Designing a minibinder for a halobacterial N-acetyltransferase

A cysteine stands out at this site on an N-acetyltransferase from Halobacteria. It sits on a strand whose backbone is open to pairing with a strand from another protein, here a minibinder of 91 residues.

Target: MEDLLALYRTYDWWADRTEEDLRQALRHTDELVALCEPDAGVIIAAARVLIDYVYYAMVYDVVVGERHRGEGLGRRLIEAVVDHPDLTETRGLSLLCREGLVPFYESCGFEIGDETVTHPDGAPEPLRWMRYQRERK

Starting binder: MKYDIYSLTGSMTEEEKKEQRRLYKIIRNSEEGSPEREKALDELDAFYERMEKKMEEERKKKGGMFIYVFYLSKHIKRYGKQKELLKKLLD

Computed backbone of the complex, before any changes:
Amino acid sequence: MEDLLALYRTYDWWADRTEEDLRQALRHTDELVALCEPDAGVIIAAARVLIDYVYYAMVYDVVVGERHRGEGLGRRLIEAVVDHPDLTETRGLSLLCREGLVPFYESCGFEIGDETVTHPDGAPEPLRWMRYQRERK
Amino acid sequence: MKYDIYSLTGSMTEEEKKEQRRLYKIIRNSEEGSPEREKALDELDAFYERMEKKMEEERKKKGGMFIYVFYLSKHIKRYGKQKELLKKLLD
């Protein structure tokens, strides 16, 4: 727990995460992919996957330890996620990333989403991401 | 320092990846505690022991820093190292 929380808190937008919230999130996480140093128990990179094993898979909270950035661990982590033996039944894996990380994920085999549905008459319709914003915490 | 990363999935052949996927599918589709699930868990434990030995031999030949990949599933609770790590994260 401390190792993983410390990784997240090296990022400004996750700096206020708590152990209690992370523990709750992990209880509802279907698959965790973790990279660990050889002496075991020191997590240096991780990703969380929420998946129904039939239709949808979302990758969240991709994190690489500050001491290890620039050493190729991010690619190894994403390769491990893509190669995960139990994530192959859905159509694919989806994620949200900062704009600046698009080239990185493309180099790992991801592409910017442009999904459509095809109506019975053959007409395509783009899918759109919609969000209900909650303002109170 | 030159940094070589070896992982269970990174050093596996396509045949080894197929076996891994086969075992995970059996485990997912079987009841907890059933003979079928227990046998598949035993096979998966043995599979990962072979993969770890394979990685250690490559380490000895090449040298460098090696990183373990852990797949920690809410649905697979029997790996020795994985189980211990999962307990630390959830407890």

All structures and outcomes here are computed, with each design judged at its modelled interface; nothing is measured.

At the start, the binder's second strand and the following loop pair with the target backbone from C36 to D30. The binder's first helix lies against target P85 and D86, its first strand reaches target L73, and its third helix meets target L4, L26 and I43. Every mutation is in the binder, and each mutant is compared with the parent, the best design so far.

What happens with Y to E at position 24, F to L at position 70 and S to Y at position 73?

Prediction: The mutant scores far below the parent and cannot be reliably placed on the target. In the parent, Y24 rests against target P85 and D86, F70 against target C36, and S73 hydrogen bonds to target E31. Glutamate may repel target D86, or tyrosine may crowd target E31.

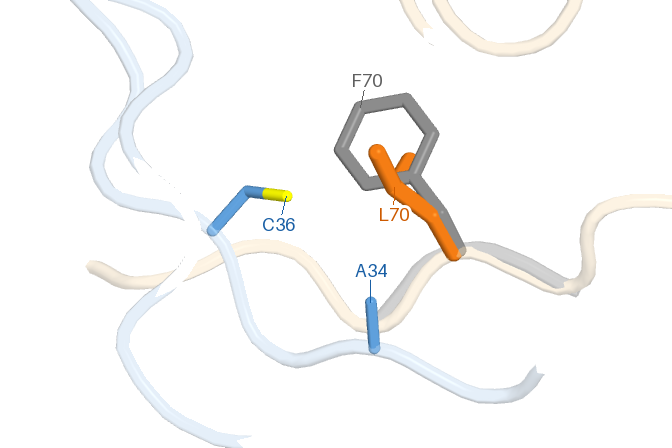
F to L at position 70, with the old side chain gray, the new one orange and target A34 and C36 blue. In every panel, a dashed line is a polar contact in that particular model; the discussion ignores those that don't recur across predictions.

What about I to K at position 5, F to V at position 70 and L to K at position 85?

Prediction: The modelled interface is about as good, and the parent stays. Valine keeps the backbone bond to target A34 and the contact with C36, suggesting that a ring is dispensable here. The lysines give up packing against target L73 and I43 at little net cost.

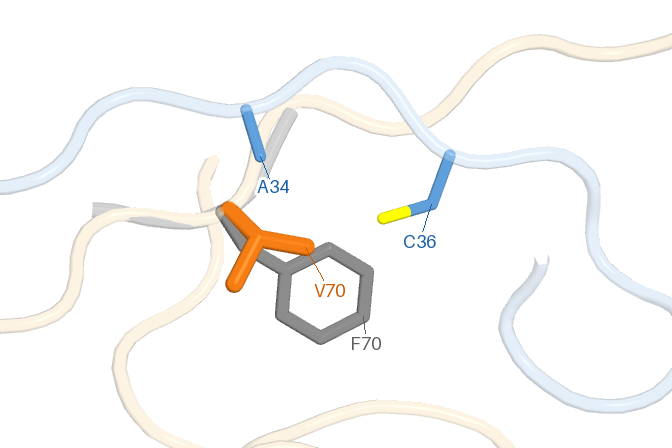
F to V at position 70, beside target A34 and C36.

How does the binder fare with Y to W at position 6, K to N at position 25 and Y to M at position 68?

Prediction: The combination is computed to be unfavorable and is dropped. Position 6 loses a faint contact with target R76, position 25 still grazes target E89, and methionine preserves tyrosine's contacts with target C36 and P38. These small differences do not explain the decline.

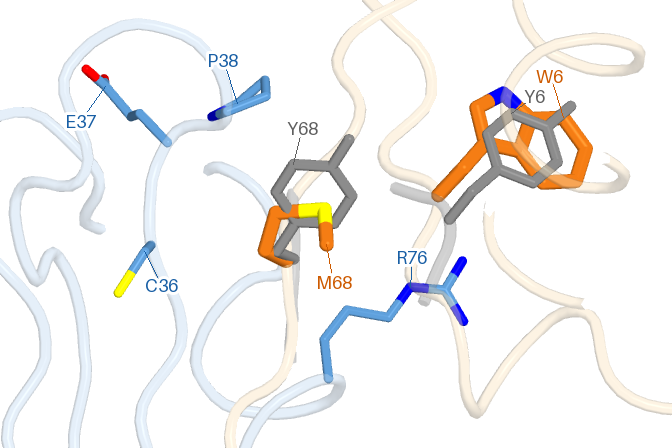
Y to M at position 68 and Y to W at position 6, with target C36, P38 and R76.

What follows from I to V at position 5, I to E at position 67 and L to T at position 90?

Prediction: The modelled interface deteriorates, so the parent remains. Binder I67 nestles against target L35 and I44, which glutamate only skims; a charge probably suits this nonpolar patch poorly. Valine also loses target L73, and threonine loses target L26 and R27, so the cost may be shared.

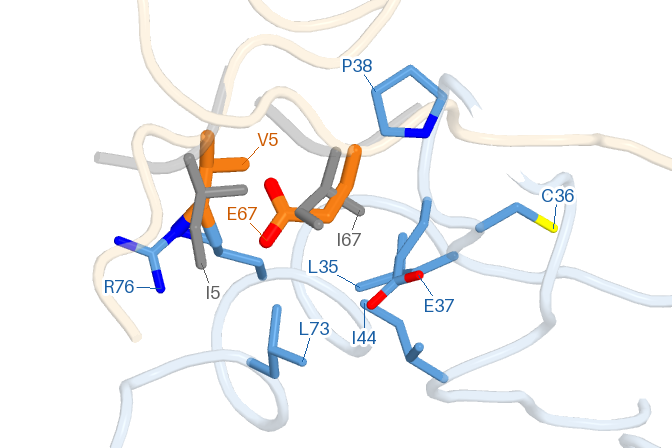
I to E at position 67 and I to V at position 5, with target L35, I44, L73 and R76.

Where do Y to F at position 3, Y to W at position 24 and S to H at position 73 lead?

Prediction: This mutant is expected to be a weaker binder and is set aside. Histidine touches target E31 without serine's hydrogen bond, and neighboring binder K74 loses its backbone bond to target D30, perhaps because the larger residue disturbs the strand's end. Tryptophan keeps target D86 but loses P85, while position 3 gains a backbone bond to target R76.

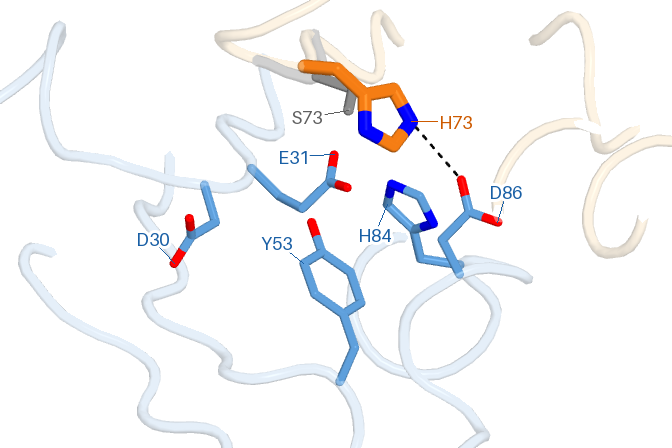
S to H at position 73, near target D30 and E31.

What should we expect from K to M at position 17, F to W at position 66 and F to H at position 70?

Prediction: Computed affinity is essentially unchanged, and the parent is retained. Methionine forfeits the salt bridge to target D83, and position 66 remains peripheral. Histidine, like valine earlier, maintains the contacts with target A34 and C36.

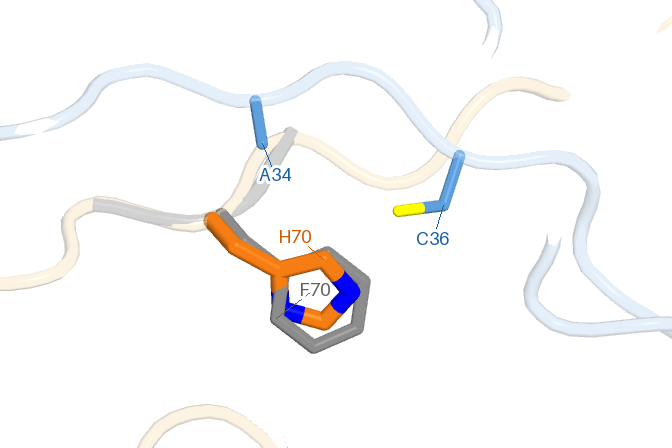
F to H at position 70, beside target A34 and C36.

What comes of I to E at position 5, Y to F at position 24 and L to E at position 90?

Prediction: The mutant scores below the parent and is discarded. Phenylalanine keeps target P85 and D86 and adds H84, while position 5 trades target L73 for R76. Position 90 loses its bond to target R23 and its packing against L26 and R27. The lost nonpolar contacts plausibly outweigh the gains.

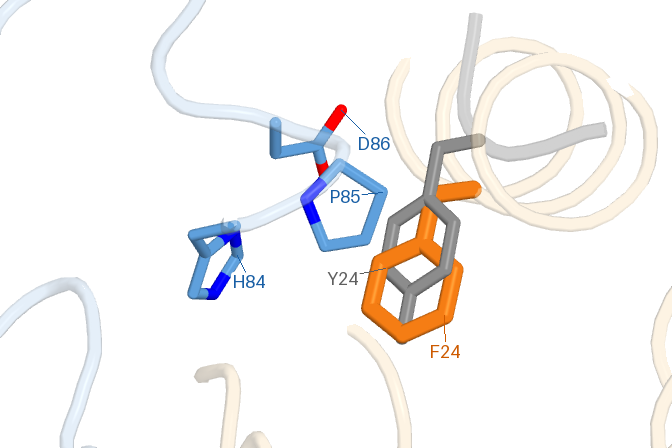
Y to F at position 24, with target H84, P85 and D86.

And Y to V at position 3, K to T at position 17 and R to I at position 28?

Prediction: These are computed to be strongly unfavorable, leaving no dependable binding arrangement. Parent Y3 only brushes target E71, but K17 and R28 form salt bridges with target D83 and D86. Since an earlier mutant tolerates losing K17, suspicion falls on the arginine, although losing both charges may matter.

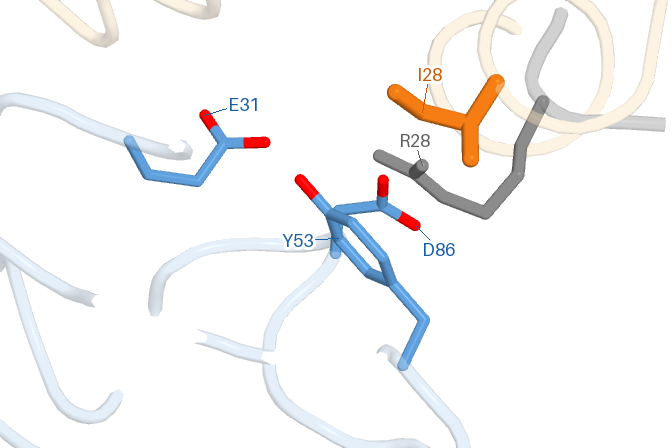
R to I at position 28, with target E31, Y53 and D86.

What is the effect of Y to M at position 6, R to L at position 21 and D to K at position 91?

Prediction: The mutant scores about level with the parent, which stays. Position 21 shifts from target P85 to E89, while positions 6 and 91 let go of target R76 and R23. Binder T9 picks up target P85 as binder Y24 and Y71 release it, so gains may offset losses.

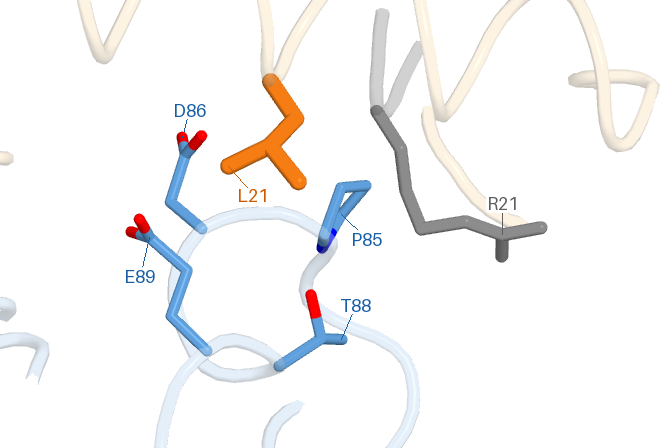
R to L at position 21, near target P85 and E89.

How about I to R at position 67, Y to L at position 71 and K to V at position 88?

Prediction: A much weaker binder is expected, with no trustworthy placement. Parent Y71 lies among target V33, A80, H84 and P85 and hydrogen bonds to the A80 backbone, which leucine's side chain cannot do. Arginine would bring charge to target L35 and I44. Either seems a likelier cause than losing the binder's lightly engaged K88.

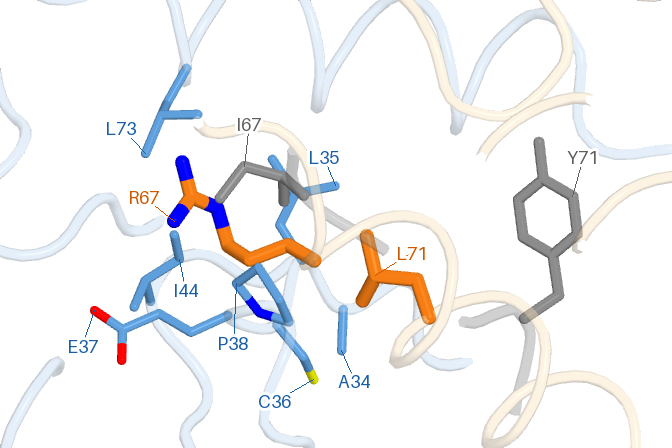
Y to L at position 71 and I to R at position 67, laid onto the parent's pose near target L35, I44 and L73.

What do Y to H at position 3, L to T at position 72 and K to P at position 88 do?

Prediction: Modelled affinity is lower, and the parent stands. Threonine keeps the backbone pairing with target L32 and adds hydrogen bonds, including one to target E31, but binder Y71 loses its hold on target A80. Positions 3 and 88 lose their faint contacts, and proline may distort the third helix.

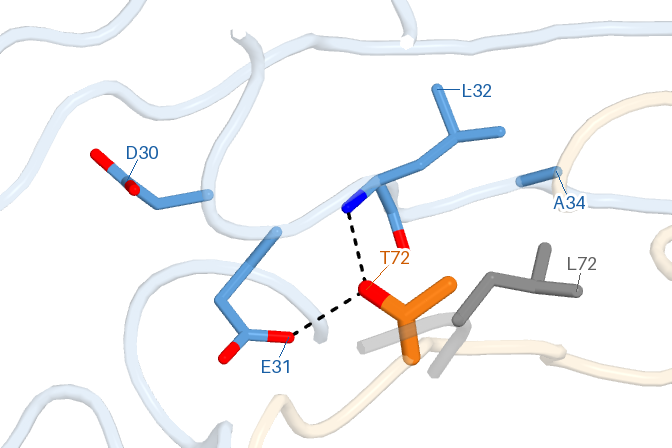
L to T at position 72, with target E31 and L32.

What results from G to E at position 10, Y to W at position 68 and L to I at position 72?

Prediction: The set is computed to be neutral and is not kept. Both strand residues preserve their contacts, with target C36 and P38 and with target L32. Glutamate forms a salt bridge with target R76 but also approaches target E79, so attraction and repulsion may cancel.

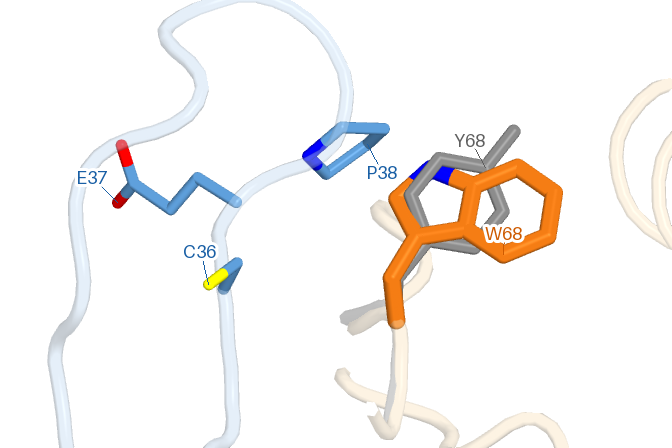
Y to W at position 68, beside target C36, E37 and P38.

What happens with Y to I at position 24, I to Y at position 67 and L to M at position 72?

Prediction: The modelled interface improves, and this mutant becomes the parent. Tyrosine gives up target L35, keeps I44, reaches C36, E37 and L73, and hydrogen bonds to target H68. A ring with a polar tip seems suited to a nonpolar patch bordered by histidine. Positions 24 and 72 keep their partners, while binder Y3 and H75 gain bonds to target E71 and D30. No mutation's share is isolated.

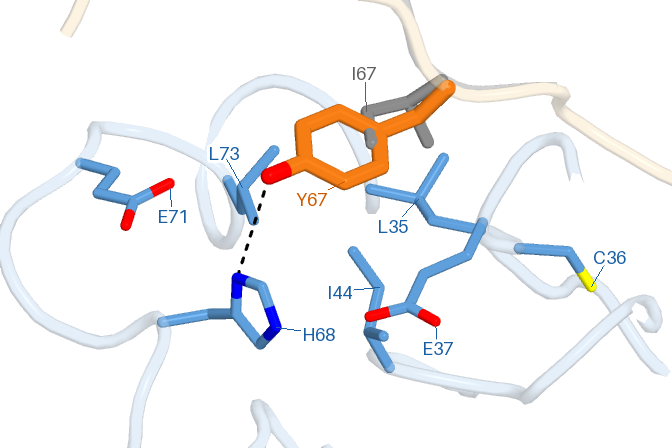
I to Y at position 67, among target L35, I44, H68 and L73.

How does this parent respond to R to F at position 28, S to D at position 73 and K to N at position 88?

Prediction: Expected affinity is far lower, and the mutant finds no convincing fit. Phenylalanine cannot replace arginine's salt bridge to target D86, and aspartate would face target E31, serine's former partner. Position 88 has only a glancing contact with target M1 to lose. All three mutations make the binder more negative, probably a poor match for this acidic surface.

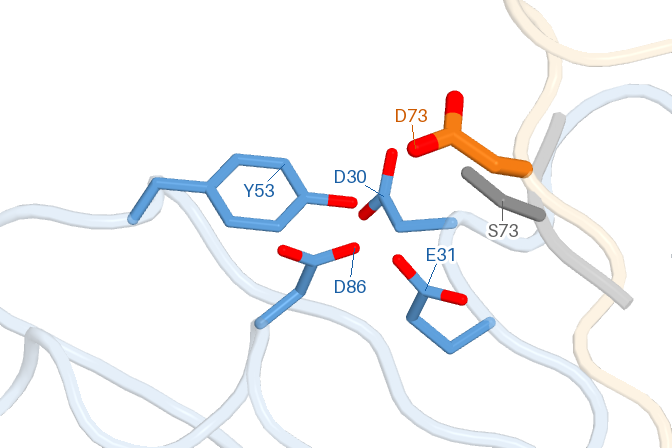
S to D at position 73, near target D30, E31 and D86.

What about Q to D at position 20, F to Y at position 66 and L to I at position 85?

Prediction: The modelled interface holds steady, and the parent is unchanged. Aspartate loosens the contact with target P85, tyrosine meets target P38 as phenylalanine does, and isoleucine settles closer against target G41. These modest shifts appear to balance.

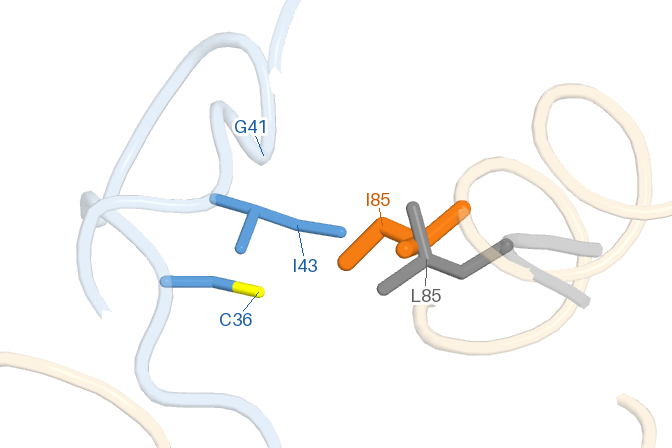
L to I at position 85, with target C36, G41 and I43.

Where do Y to I at position 67, Y to L at position 71 and D to N at position 91 take us?

Prediction: The mutant scores below the parent and is dropped. Isoleucine regains target L35 but loses E37 and H68, and binder Y3 parts from target E71 and L73. Leucine keeps target V33 and H84 but loses A80. Position 91 gains a backbone bond to target R23, apparently too little to make up for the tyrosines.

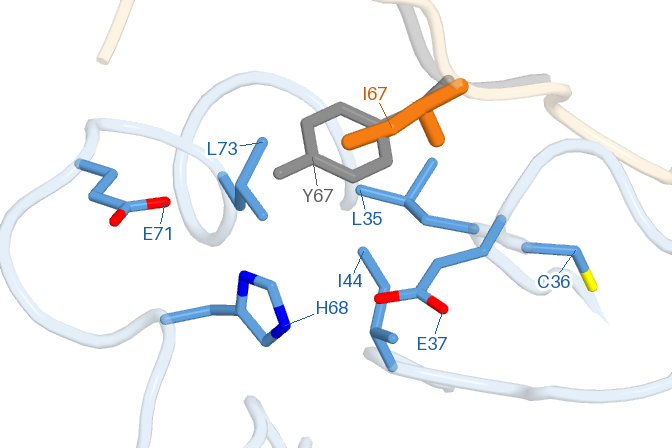
Y to I at position 67, among target L35, I44, H68 and L73.

What follows from F to W at position 66, F to D at position 70 and L to Y at position 90?

Prediction: The modelled interface deteriorates sharply, leaving the binder's placement unresolved. Tryptophan at position 66, beside target P38, is tolerated in an earlier mutant, which points toward the other mutations. Aspartate may bury a charge against target C36, and tyrosine may not fit leucine's place by target L26 and R27.

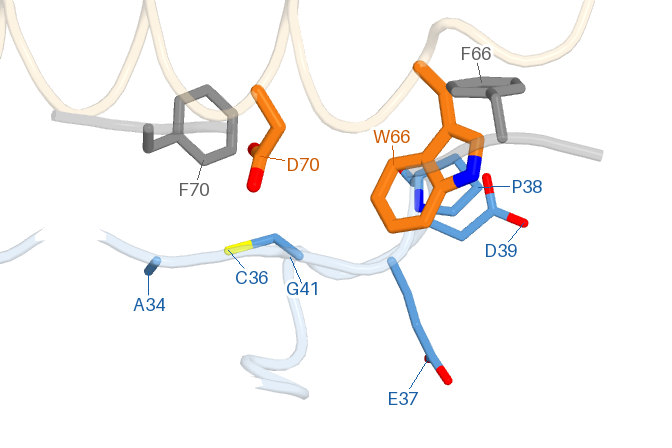
F to D at position 70 and F to W at position 66, laid onto the parent's pose near target A34, C36 and P38.

What comes of I to W at position 24, K to R at position 88 and D to N at position 91?

Prediction: This mutant is expected to be a stronger binder, and all three mutations are kept. Where lysine just grazes target M1, arginine pairs with that residue's backbone, forms a salt bridge with target D3 and bonds to the backbone of target G41. Position 91 gains a backbone bond to target R23, and tryptophan adds target H84 to P85 and D86. Both W24 and N91 also occur in lower-scoring mutants, so their value may depend on context.

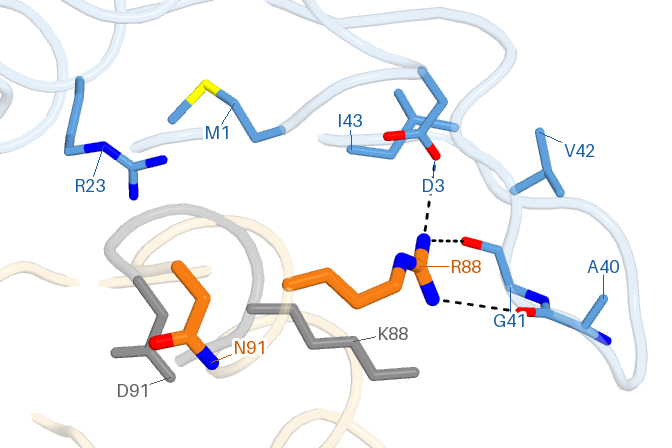
K to R at position 88 and D to N at position 91, with target M1, D3, R23 and G41.

This last mutant is the best design overall, with predicted affinity far above that of the start. It carries W24, Y67, M72, R88 and N91.

Final binder: MKYDIYSLTGSMTEEEKKEQRRLWKIIRNSEEGSPEREKALDELDAFYERMEKKMEEERKKKGGMFYYVFYMSKHIKRYGKQKELLKRLLN

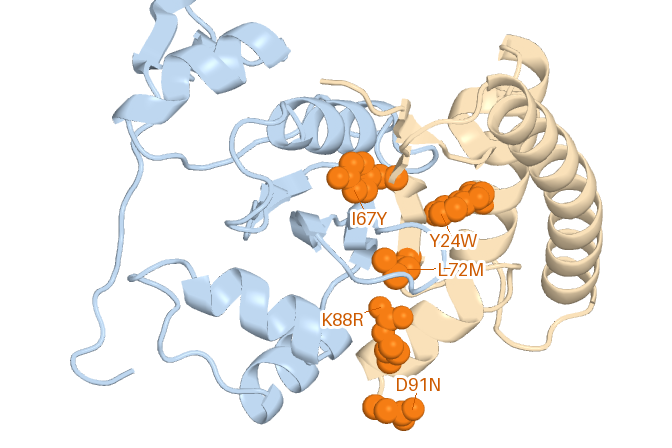
The final complex, with the target pale blue, the binder pale orange and side chains that differ from the start as orange spheres.

What, then, does this target want? The predictions favor a strand that pairs through binder positions 68, 70, 72 and 74 with target C36, A34, L32 and D30. Because these bonds use the backbone, some side chains can vary: position 70 accepts phenylalanine, valine or histidine, and position 72 leucine, isoleucine or methionine. Between them, the favored residues are tyrosine at 67 reaching target H68, tyrosine at 71 reaching target A80, and a small serine at 73 bonding to target E31.

Around the strand, the predictions favor a hydrophobic side chain at 24 over target P85, arginines at 28 and 88 facing target D86 and D3, and leucine at 90. They argue against charge at 67, aspartate at 70, bulk or negative charge at 73, proline at 88, and removing the arginine at 28. Since the mutations come in groups, each preference remains an inference.